# Reading a minibinder's interface with holo-[acyl-carrier-protein] synthase

The starting design is a helical minibinder of 84 residues that lays its first helix against the target, holo-[acyl-carrier-protein] synthase.

Target sequence: MIVGTGTDLTEIDRIANSIERFGERFLQRIYTAGEIHYCLKKKNSAESLAARFAAKEAGAKALGTGIAKGVSWQEIEVTHLPGGRPAVRFHGRAAERAAAMGVTSSHLSLSHSRAMAIATVILESH

Starting design: MSKKDQLEAAFFIKILALSALDDDKEAAKELLELLEAIEPDASDESKKIVRKGLRIVKRKRAGLSKGTEWISQVFKLAKKLLAQ

The predicted pose of the binder on its target:
Amino acid sequence: MIVGTGTDLTEIDRIANSIERFGERFLQRIYTAGEIHYCLKKKNSAESLAARFAAKEAGAKALGTGIAKGVSWQEIEVTHLPGGRPAVRFHGRAAERAAAMGVTSSHLSLSHSRAMAIATVILESH
Amino acid sequence: MSKKDQLEAAFFIKILALSALDDDKEAAKELLELLEAIEPDASDESKKIVRKGLRIVKRKRAGLSKGTEWISQVFKLAKKLLAQ
């Protein structure tokens, strides 16, 4: 049974420009160390970081909270399954919310165009 | 300041507001510094929004607000700046 869904779009240039202007303090406010390490190794790091920003927003929407209601950016983490497929993991208050909703499975899909990154999160209860 | 610069600052204000859930004192300090930096050169419409943000953040730093409602207020103001 689907108990939550969320979709978000993020402009890649917004992330790129923010990194250029605010540097590491911008990254450290949003991303986990693992996400930063993974994304900075990619050819287009801004694209990868924008996709993860979209994933965090989509995850927060799927939890029904948005980031502003007690769930922080780093509590919604993009990780990878064996084989490299992206996955979402919840920590802290995000994890408590997911547990309260009865979430047993979470699904993440990422895509992008030249200008935009998109993420979709689907939460299931079995 | 340029439109691009204003939008980048507004985006980071949004990010800082949401990060205040983890460390509200440091986030409020950074928000104050950023809002003060952009206020003099903001458009007339944006100045009204920035000044509301400054009042909210200054009250928080002075210990005159409790809880997390100030975060929601600043977040909403950042969204208004981004929409201009």
């Amino acid at each position: 049974m689907i108990v939550g869904t969320g979709t978000d779009l993020t402009e890649i240039d917004r992330i790129a420009n923010s990194i250029e202007r605010f540097g590491e303090r911008f990254l450290q406010r949003i991303y986990t160390a693992g996400e930063i390490h993974y994304c900075l190794k990619k050819k287009n790091s801004a694209e990868s970081l924008a996709a993860r920003f979209a994933a965090k927003e989509a995850g927060a929407k799927a939890l029904g909270t948005g980031i502003a209601k007690g769930v922080s950016w780093q509590e919604i983490e993009v990780t990878h399954l064996p084989g490299g497929r992206p996955a979402v993991r919840f920590h802290g208050r995000a994890a408590e919310r997911a547990a309260a909703m009865g979430v047993t499975s979470s699904h993440l899909s990422l895509s992008h165009s030249r200008a935009m990154a998109i993420a979709t999160v689907i939460l299931e209860s079995h | 300041m340029s439109k691009k610069d204003q939008l980048e600052a507004a985006f980071f204000i949004k990010i800082l507001a949401l990060s205040a859930l983890d460390d509200d004192k440091e986030a409020a300090k950074e928000l104050l510094e950023l809002l003060e930096a952009i206020e003099p050169d903001a458009s007339d419409e944006s100045k009204k929004i920035v000044r509301k943000g400054l009042r909210i953040v200054k009250r928080k730093r002075a210990g005159l607000s409790k809880g997390t409602e100030w975060i929601s207020q600043v977040f909403k103001l950042a969204k208004k700046l981004l929409a201009q």

In the middle of helix 1, the binder's Phe11, Phe12, Ile15 and Leu18 cover a hydrophobic patch that includes the target's Phe22, Phe26, Ile30, Phe53 and Trp73. Arginines border this patch. Binder Glu8 pairs with target Arg21, binder Asp22 with target Arg93, and binder Glu30, on helix 2, with target Arg25 and Arg29.

All structures and outcomes here are computed, not measured. Each step changes the binder and compares the result with the baseline, meaning the best design so far.

## Step 1: E8V+E30Y

Q: Is E8V+E30Y positive, negative or null for predicted affinity?

A: Negative, most likely. In the baseline, binder Glu8 forms a salt bridge with target Arg21, and binder Glu30 does the same with target Arg25 and Arg29. Valine and tyrosine carry no charge, and the variant cannot be placed reliably on the target. Lost charge pairing is a plausible cause, though this step cannot divide the blame between the changes. Neither is kept.

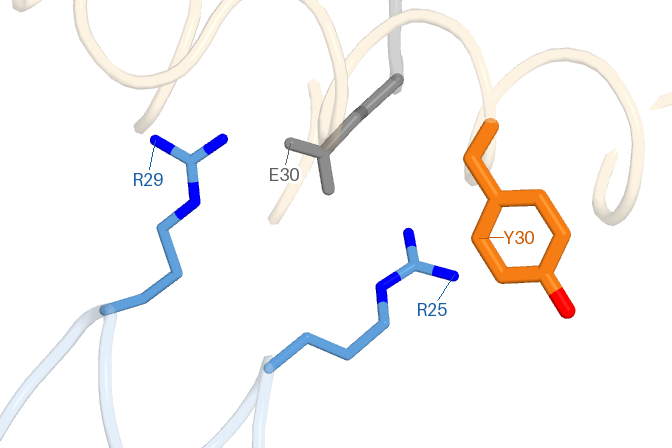
E30Y overlaid on the baseline pose, with the old side chain in gray, the new one in orange, and target Arg25 and Arg29 in blue. Only one of the repeated predictions is pictured each time, with dashes for its possible hydrogen bonds; the text follows the consensus of the predictions, so the two can differ.

## Step 2: F11V+D22T

Q: Where does F11V+D22T stand relative to the baseline in predicted binding?

A: Behind it. Binder Phe11 nestles against target Arg14, Ile15, Phe26 and Phe53, while binder Asp22 hydrogen-bonds to target Ser72 and pairs with target Arg93. The variant has no dependable pose. Valine probably fills less of the patch, and threonine cannot form a salt bridge, so either change or both could be responsible. The baseline stays.

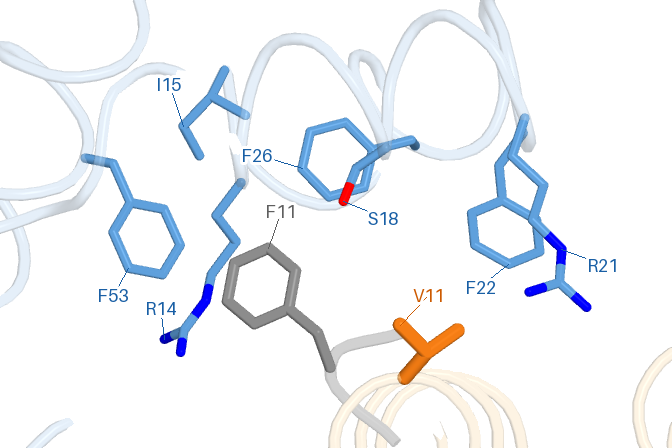
F11V overlaid on the baseline pose, near target Arg14, Ile15, Phe26 and Phe53.

## Step 3: E8M

Q: Does the E8M variant retain less predicted affinity than the baseline?

A: Yes, it is expected to retain less. Binder Glu8 lies against target Asn17 and Arg21, offering the arginine a negative charge. With methionine there, the binding arrangement becomes uncertain. Methionine is also long and flexible, which suggests that reach cannot substitute for charge. The binder keeps Glu8.

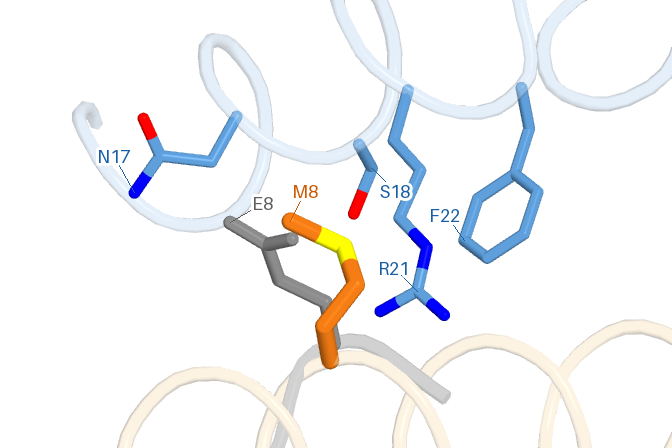
E8M overlaid on the baseline pose, with target Asn17, Ser18, Arg21 and Phe22.

## Step 4: D5E

Q: Will D5E let the binder engage the target more strongly?

A: Yes, more strongly, according to the prediction. Near the start of helix 1, binder Asp5 makes a hydrogen bond involving the backbone with target Arg21, and Glu5 preserves it, so the contacts do not explain the gain. Glutamate generally suits a helix better and carries its charge farther out, and either property might help. D5E enters the baseline.

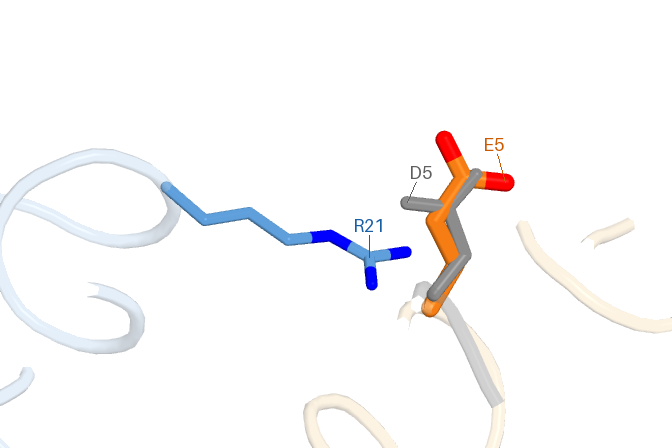
D5E beside target Arg21.

## Step 5: I15V

Q: How does I15V rate for predicted affinity: positive, negative or null?

A: Null, most likely. Binder Ile15, midway along helix 1, touches target Phe26, Ile30 and Trp73. Valine, one carbon smaller, still rests on target Ile30 and makes a backbone hydrogen bond with target Trp73. The site seems to accept either branched hydrophobic residue. The change is not carried forward from this step.

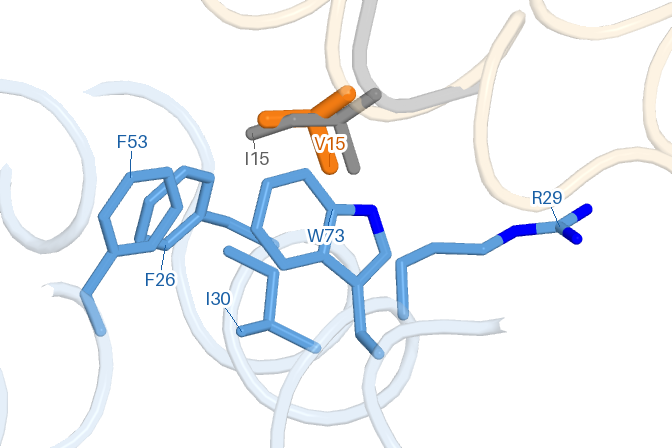
I15V among target Phe26, Arg29, Ile30, Phe53 and Trp73.

## Step 6: S19R+E26D

Q: Where does S19R+E26D fall against the baseline in modelled binding?

A: Far behind. Binder Ser19 on helix 1 rests against target Arg29, which binder Glu26 on helix 2 only grazes. No trustworthy pose emerges for the variant. A new arginine beside target Arg29 could bring crowding and charge repulsion, but its effect cannot be separated from that of the shorter acid. Both changes are dropped.

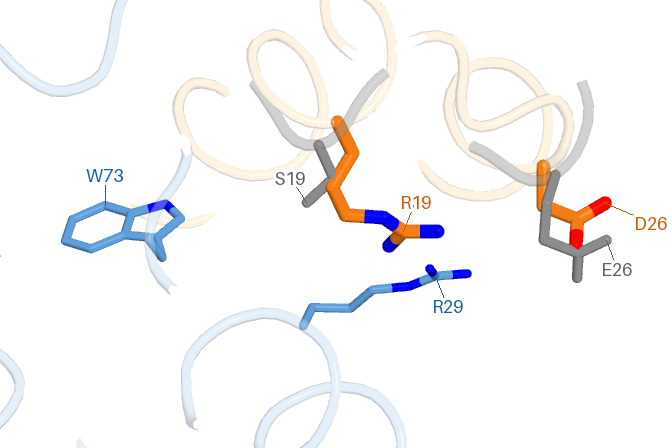
S19R+E26D with target Arg29 and Trp73.

## Step 7: A27V

Q: Does A27V leave the binder with less affinity than the baseline?

A: No, it is predicted to hold more. Binder position 27, on helix 2, only brushes target Arg29 as either alanine or valine. The differences lie elsewhere: binder Met1 now meets target Arg21, binder Phe12 reaches target Arg29, and binder Ser19 hydrogen-bonds to target Trp73. Meanwhile, binder Leu18 leaves target Ala68, and binder Asp22 loses its links to target Ser72 and Arg93. The larger side chain may act indirectly, by adjusting how the helices sit. A27V joins D5E in the baseline.

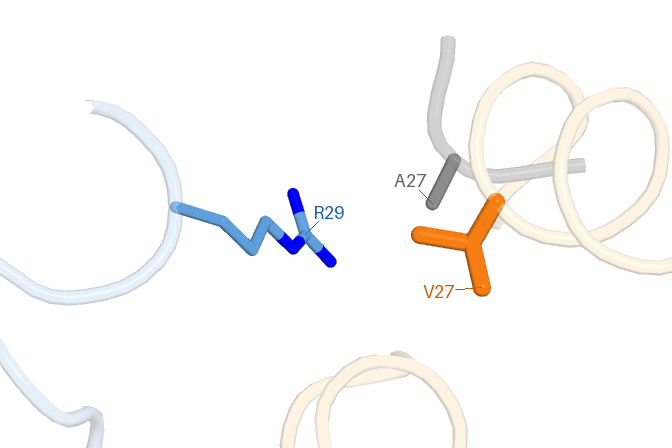
A27V near target Arg29.

## Step 8: I15F

Q: Will I15F give the binder a stronger hold on the target?

A: No, the predicted hold is far weaker. Binder Ile15 now fits against target Ile30, Phe53 and Trp73, whereas the phenylalanine variant finds no convincing placement. Since valine is tolerated here, the likely problem is a rigid ring too large for the space. The baseline is unchanged.

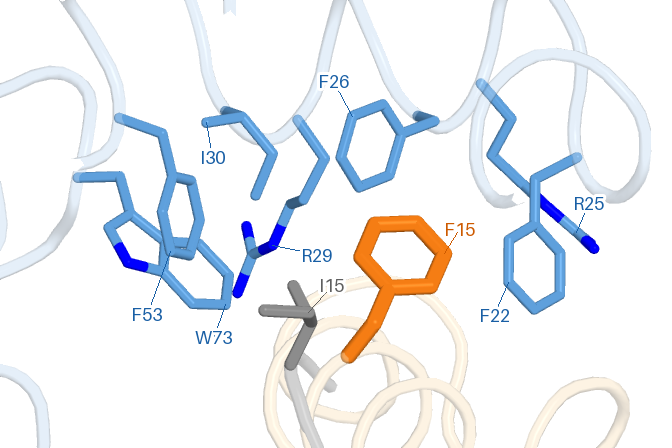
I15F surrounded by target Phe26, Ile30, Phe53 and Trp73.

## Step 9: K14F

Q: Is the predicted effect of K14F on affinity positive, negative or null?

A: Strongly negative, most likely. Binder Lys14, on helix 1, has no consistent target partner in this baseline, and the variant's pose is uncertain, so contacts offer no explanation. The lost charge or the added bulk may matter. A residue without an obvious partner is not necessarily free to change, and the lysine stays.

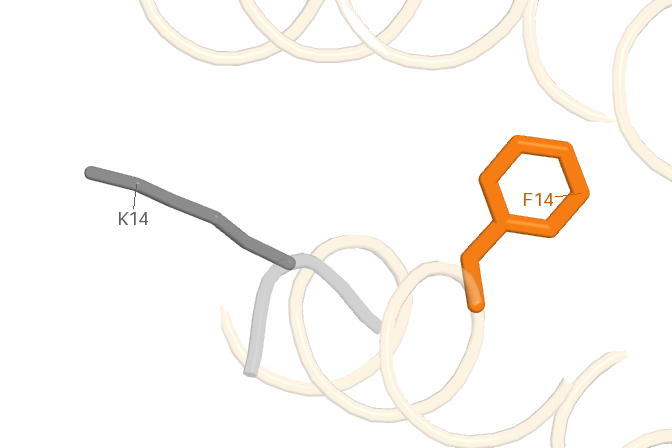
K14F overlaid on the baseline pose, with no target residue close enough to be drawn.

## Step 10: E8Y

Q: Where does E8Y stand next to the baseline in computed binding?

A: Far behind it. Binder Tyr8 leans on target Arg14 and Asn17 and hydrogen-bonds to the latter, but gives up the glutamate's salt bridge with target Arg21. That arginine also loses its contact with binder Met1 and its hydrogen bond with binder Glu5, and binder Thr68 parts from target Lys69. The new contacts apparently cannot replace the charge pair, in keeping with E8M. The change is set aside.

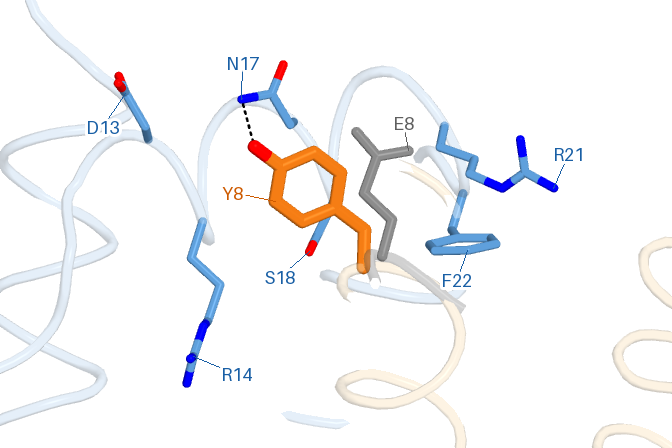
E8Y with target Arg14, Asn17 and Arg21.

## Step 11: I15V+L18G

Q: Does the I15V+L18G variant retain less affinity than the baseline?

A: No, it is predicted to hold far more. Where binder Ile15 touches target Ile30, Phe53 and Trp73, Val15 sits against target Phe26 and Ile30 and makes a backbone hydrogen bond with target Trp73. One turn along, binder Leu18 rests on target Ile67, while Gly18 only skims that loop and target Trp73.

Elsewhere, binder Lys14 gains a salt bridge with target Glu57, and binder Ser19 and Leu21 meet target Arg29 and Gly70, respectively. Binder Met1, Glu8 and Phe12 lose their respective contacts with target Arg21, Asn17 and Arg29.

Removing the leucine side chain may let helix 1 settle better against the target loop. I15V alone makes little difference in step 5, which points toward L18G, but that comparison predates A27V and the changes may cooperate. Both enter the baseline.

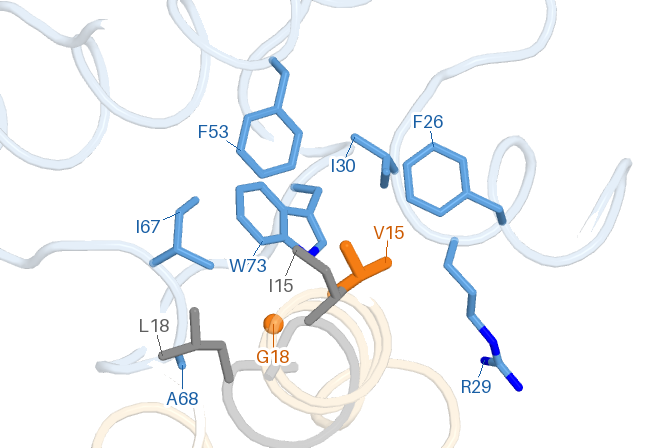
I15V+L18G with target Phe26, Ile30, Ile67, Ala68 and Trp73.

## Step 12: K14W

Q: Will K14W let the binder engage the target more strongly?

A: No, far less strongly in the prediction. Binder Trp14 lies against target Phe53, Glu57 and Trp73, but the lysine's salt bridge with Glu57 is gone. Binder Phe11 picks up target Ser18, and binder Ile71 loses target Ala68. Covering an acid with a bulky neutral ring is probably costly, and phenylalanine also fares poorly at this position. The binder keeps Lys14.

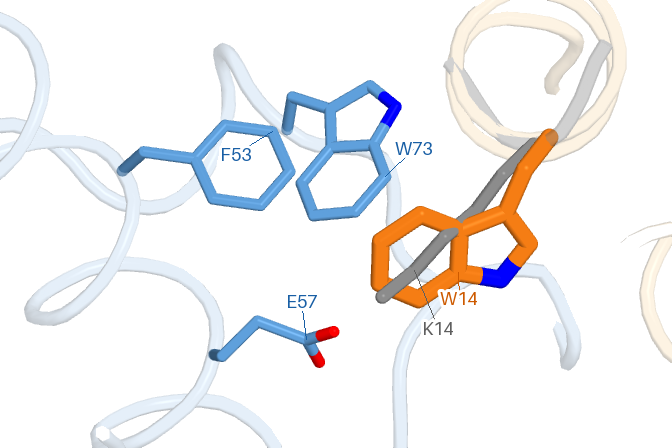
K14W beside target Phe53, Glu57 and Trp73.

## Step 13: V15T

Q: Does V15T count as positive, negative or null for predicted affinity?

A: Negative, most likely. Binder Thr15 preserves valine's contacts with target Phe26, Ile30 and Trp73 and adds target Phe53, while binder Glu8 regains target Asn17. Threonine resembles valine in shape but swaps a methyl for a hydroxyl. Burying that polar group among hydrophobic residues may cost more than the added contacts return. Valine stays.

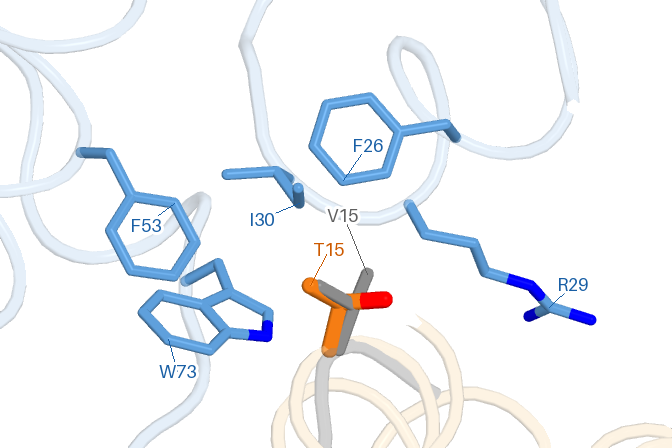
V15T among target Phe26, Arg29, Ile30, Phe53 and Trp73.

## Step 14: E8K

Q: Where does E8K place relative to the baseline in predicted binding?

A: A long way behind. Binder Glu8 pairs with target Arg21, and with lysine in its place no reliable complex is obtained. The reversed charge presumably turns attraction into repulsion. Like valine, methionine and tyrosine, lysine removes the acid that this site appears to prefer. The baseline stands.

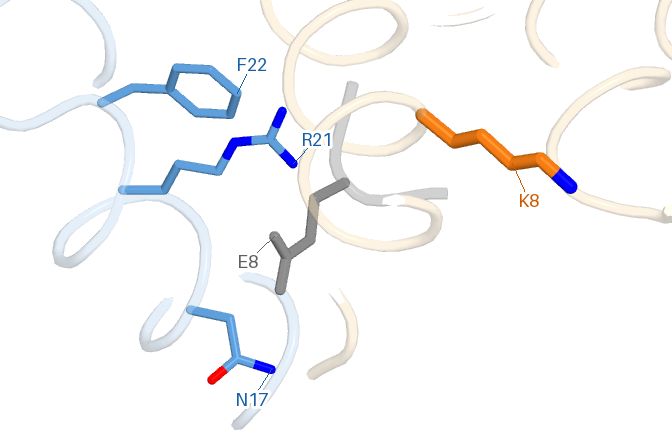
E8K overlaid on the baseline pose, with target Asn17, Arg21 and Phe22.

## Step 15: F11W

Q: Does F11W leave less affinity than the baseline has?

A: Yes, far less, as modelled. Binder Trp11 keeps the phenylalanine's target partners, Arg14, Ile15, Phe26 and Phe53, and adds target Ser18. Binder Ser72 also gains a hydrogen bond to the backbone of target Ala68. However, binder Glu5 and Glu8 no longer lie snugly against target Arg21, and binder Leu21 leaves target Gly70. The larger ring may lever the helix out of position. The binder keeps Phe11.

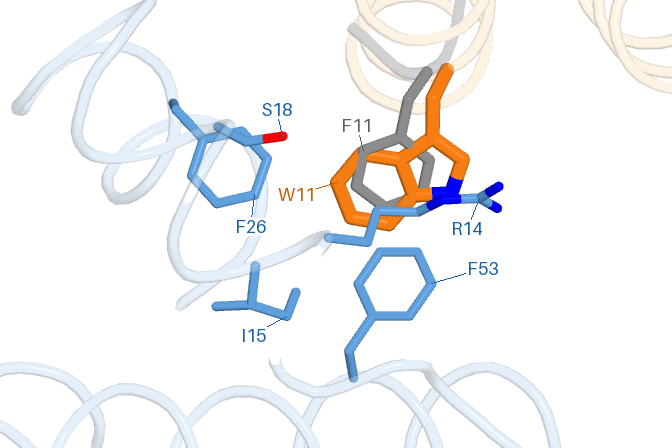
F11W with target Arg14, Ile15, Ser18, Phe26 and Phe53.

## Step 16: S72P

Q: Will S72P make the binder grip the target more strongly?

A: No, the expected grip is about the same. Binder Ser72, on helix 4, touches target Lys69, and so does proline. Although proline often disrupts helices, it seems tolerated here, and the contact apparently needs no hydroxyl. The change is not kept.

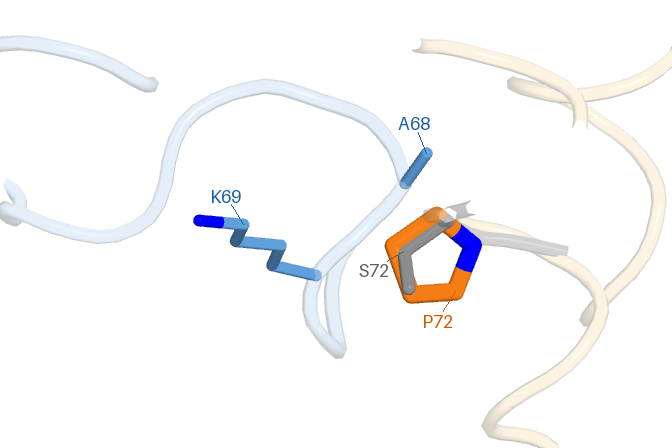
S72P next to target Ala68 and Lys69.

## The final design: D5E+I15V+L18G+A27V

The best design overall is the one from step 11. It ranks far above the start in predicted binding, and its interface is modelled with confidence.

Final sequence: MSKKEQLEAAFFIKVLAGSALDDDKEVAKELLELLEAIEPDASDESKKIVRKGLRIVKRKRAGLSKGTEWISQVFKLAKKLLAQ

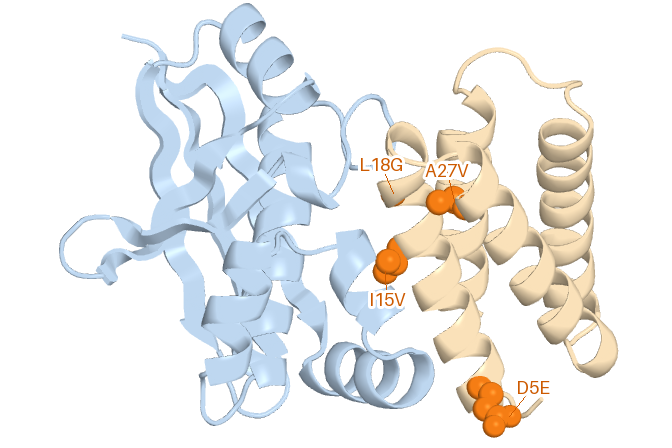
The whole final complex, with the target in pale blue, the binder in pale orange, and the side chains that differ from the start as orange spheres.

## What this target wants from a binder

The predictions favor a helix with a carefully sized hydrophobic face. Binder Phe11 and Phe12 cover the patch around target Phe26, and binder position 15 suits a branched nonpolar residue, valine or isoleucine. Glycine at position 18, tried only together with Val15, is favored opposite the target loop. Binder Leu21 and the helix 4 residues Ile71, Ser72 and Phe75 also meet that loop, though of these only Ser72 is varied.

Around the patch, the predictions favor complementary charges. The clearest case is binder Glu8 facing target Arg21, with glutamate also preferred to aspartate at binder position 5. Binder Lys14 pairs with target Glu57. In the final model, binder Asp22, Asp23 and Glu30 pair with the target's bordering arginines, although no step isolates their contributions. Valine at binder position 27 appears to help indirectly.

On the binder, the predictions argue against losing the acid at 8, aromatic rings at 14 or 15, tryptophan at 11, and a polar side chain at 15. They also disfavor E8V+E30Y, F11V+D22T and S19R+E26D as pairs. Matching size and charge appears to count for more on this surface than adding contacts.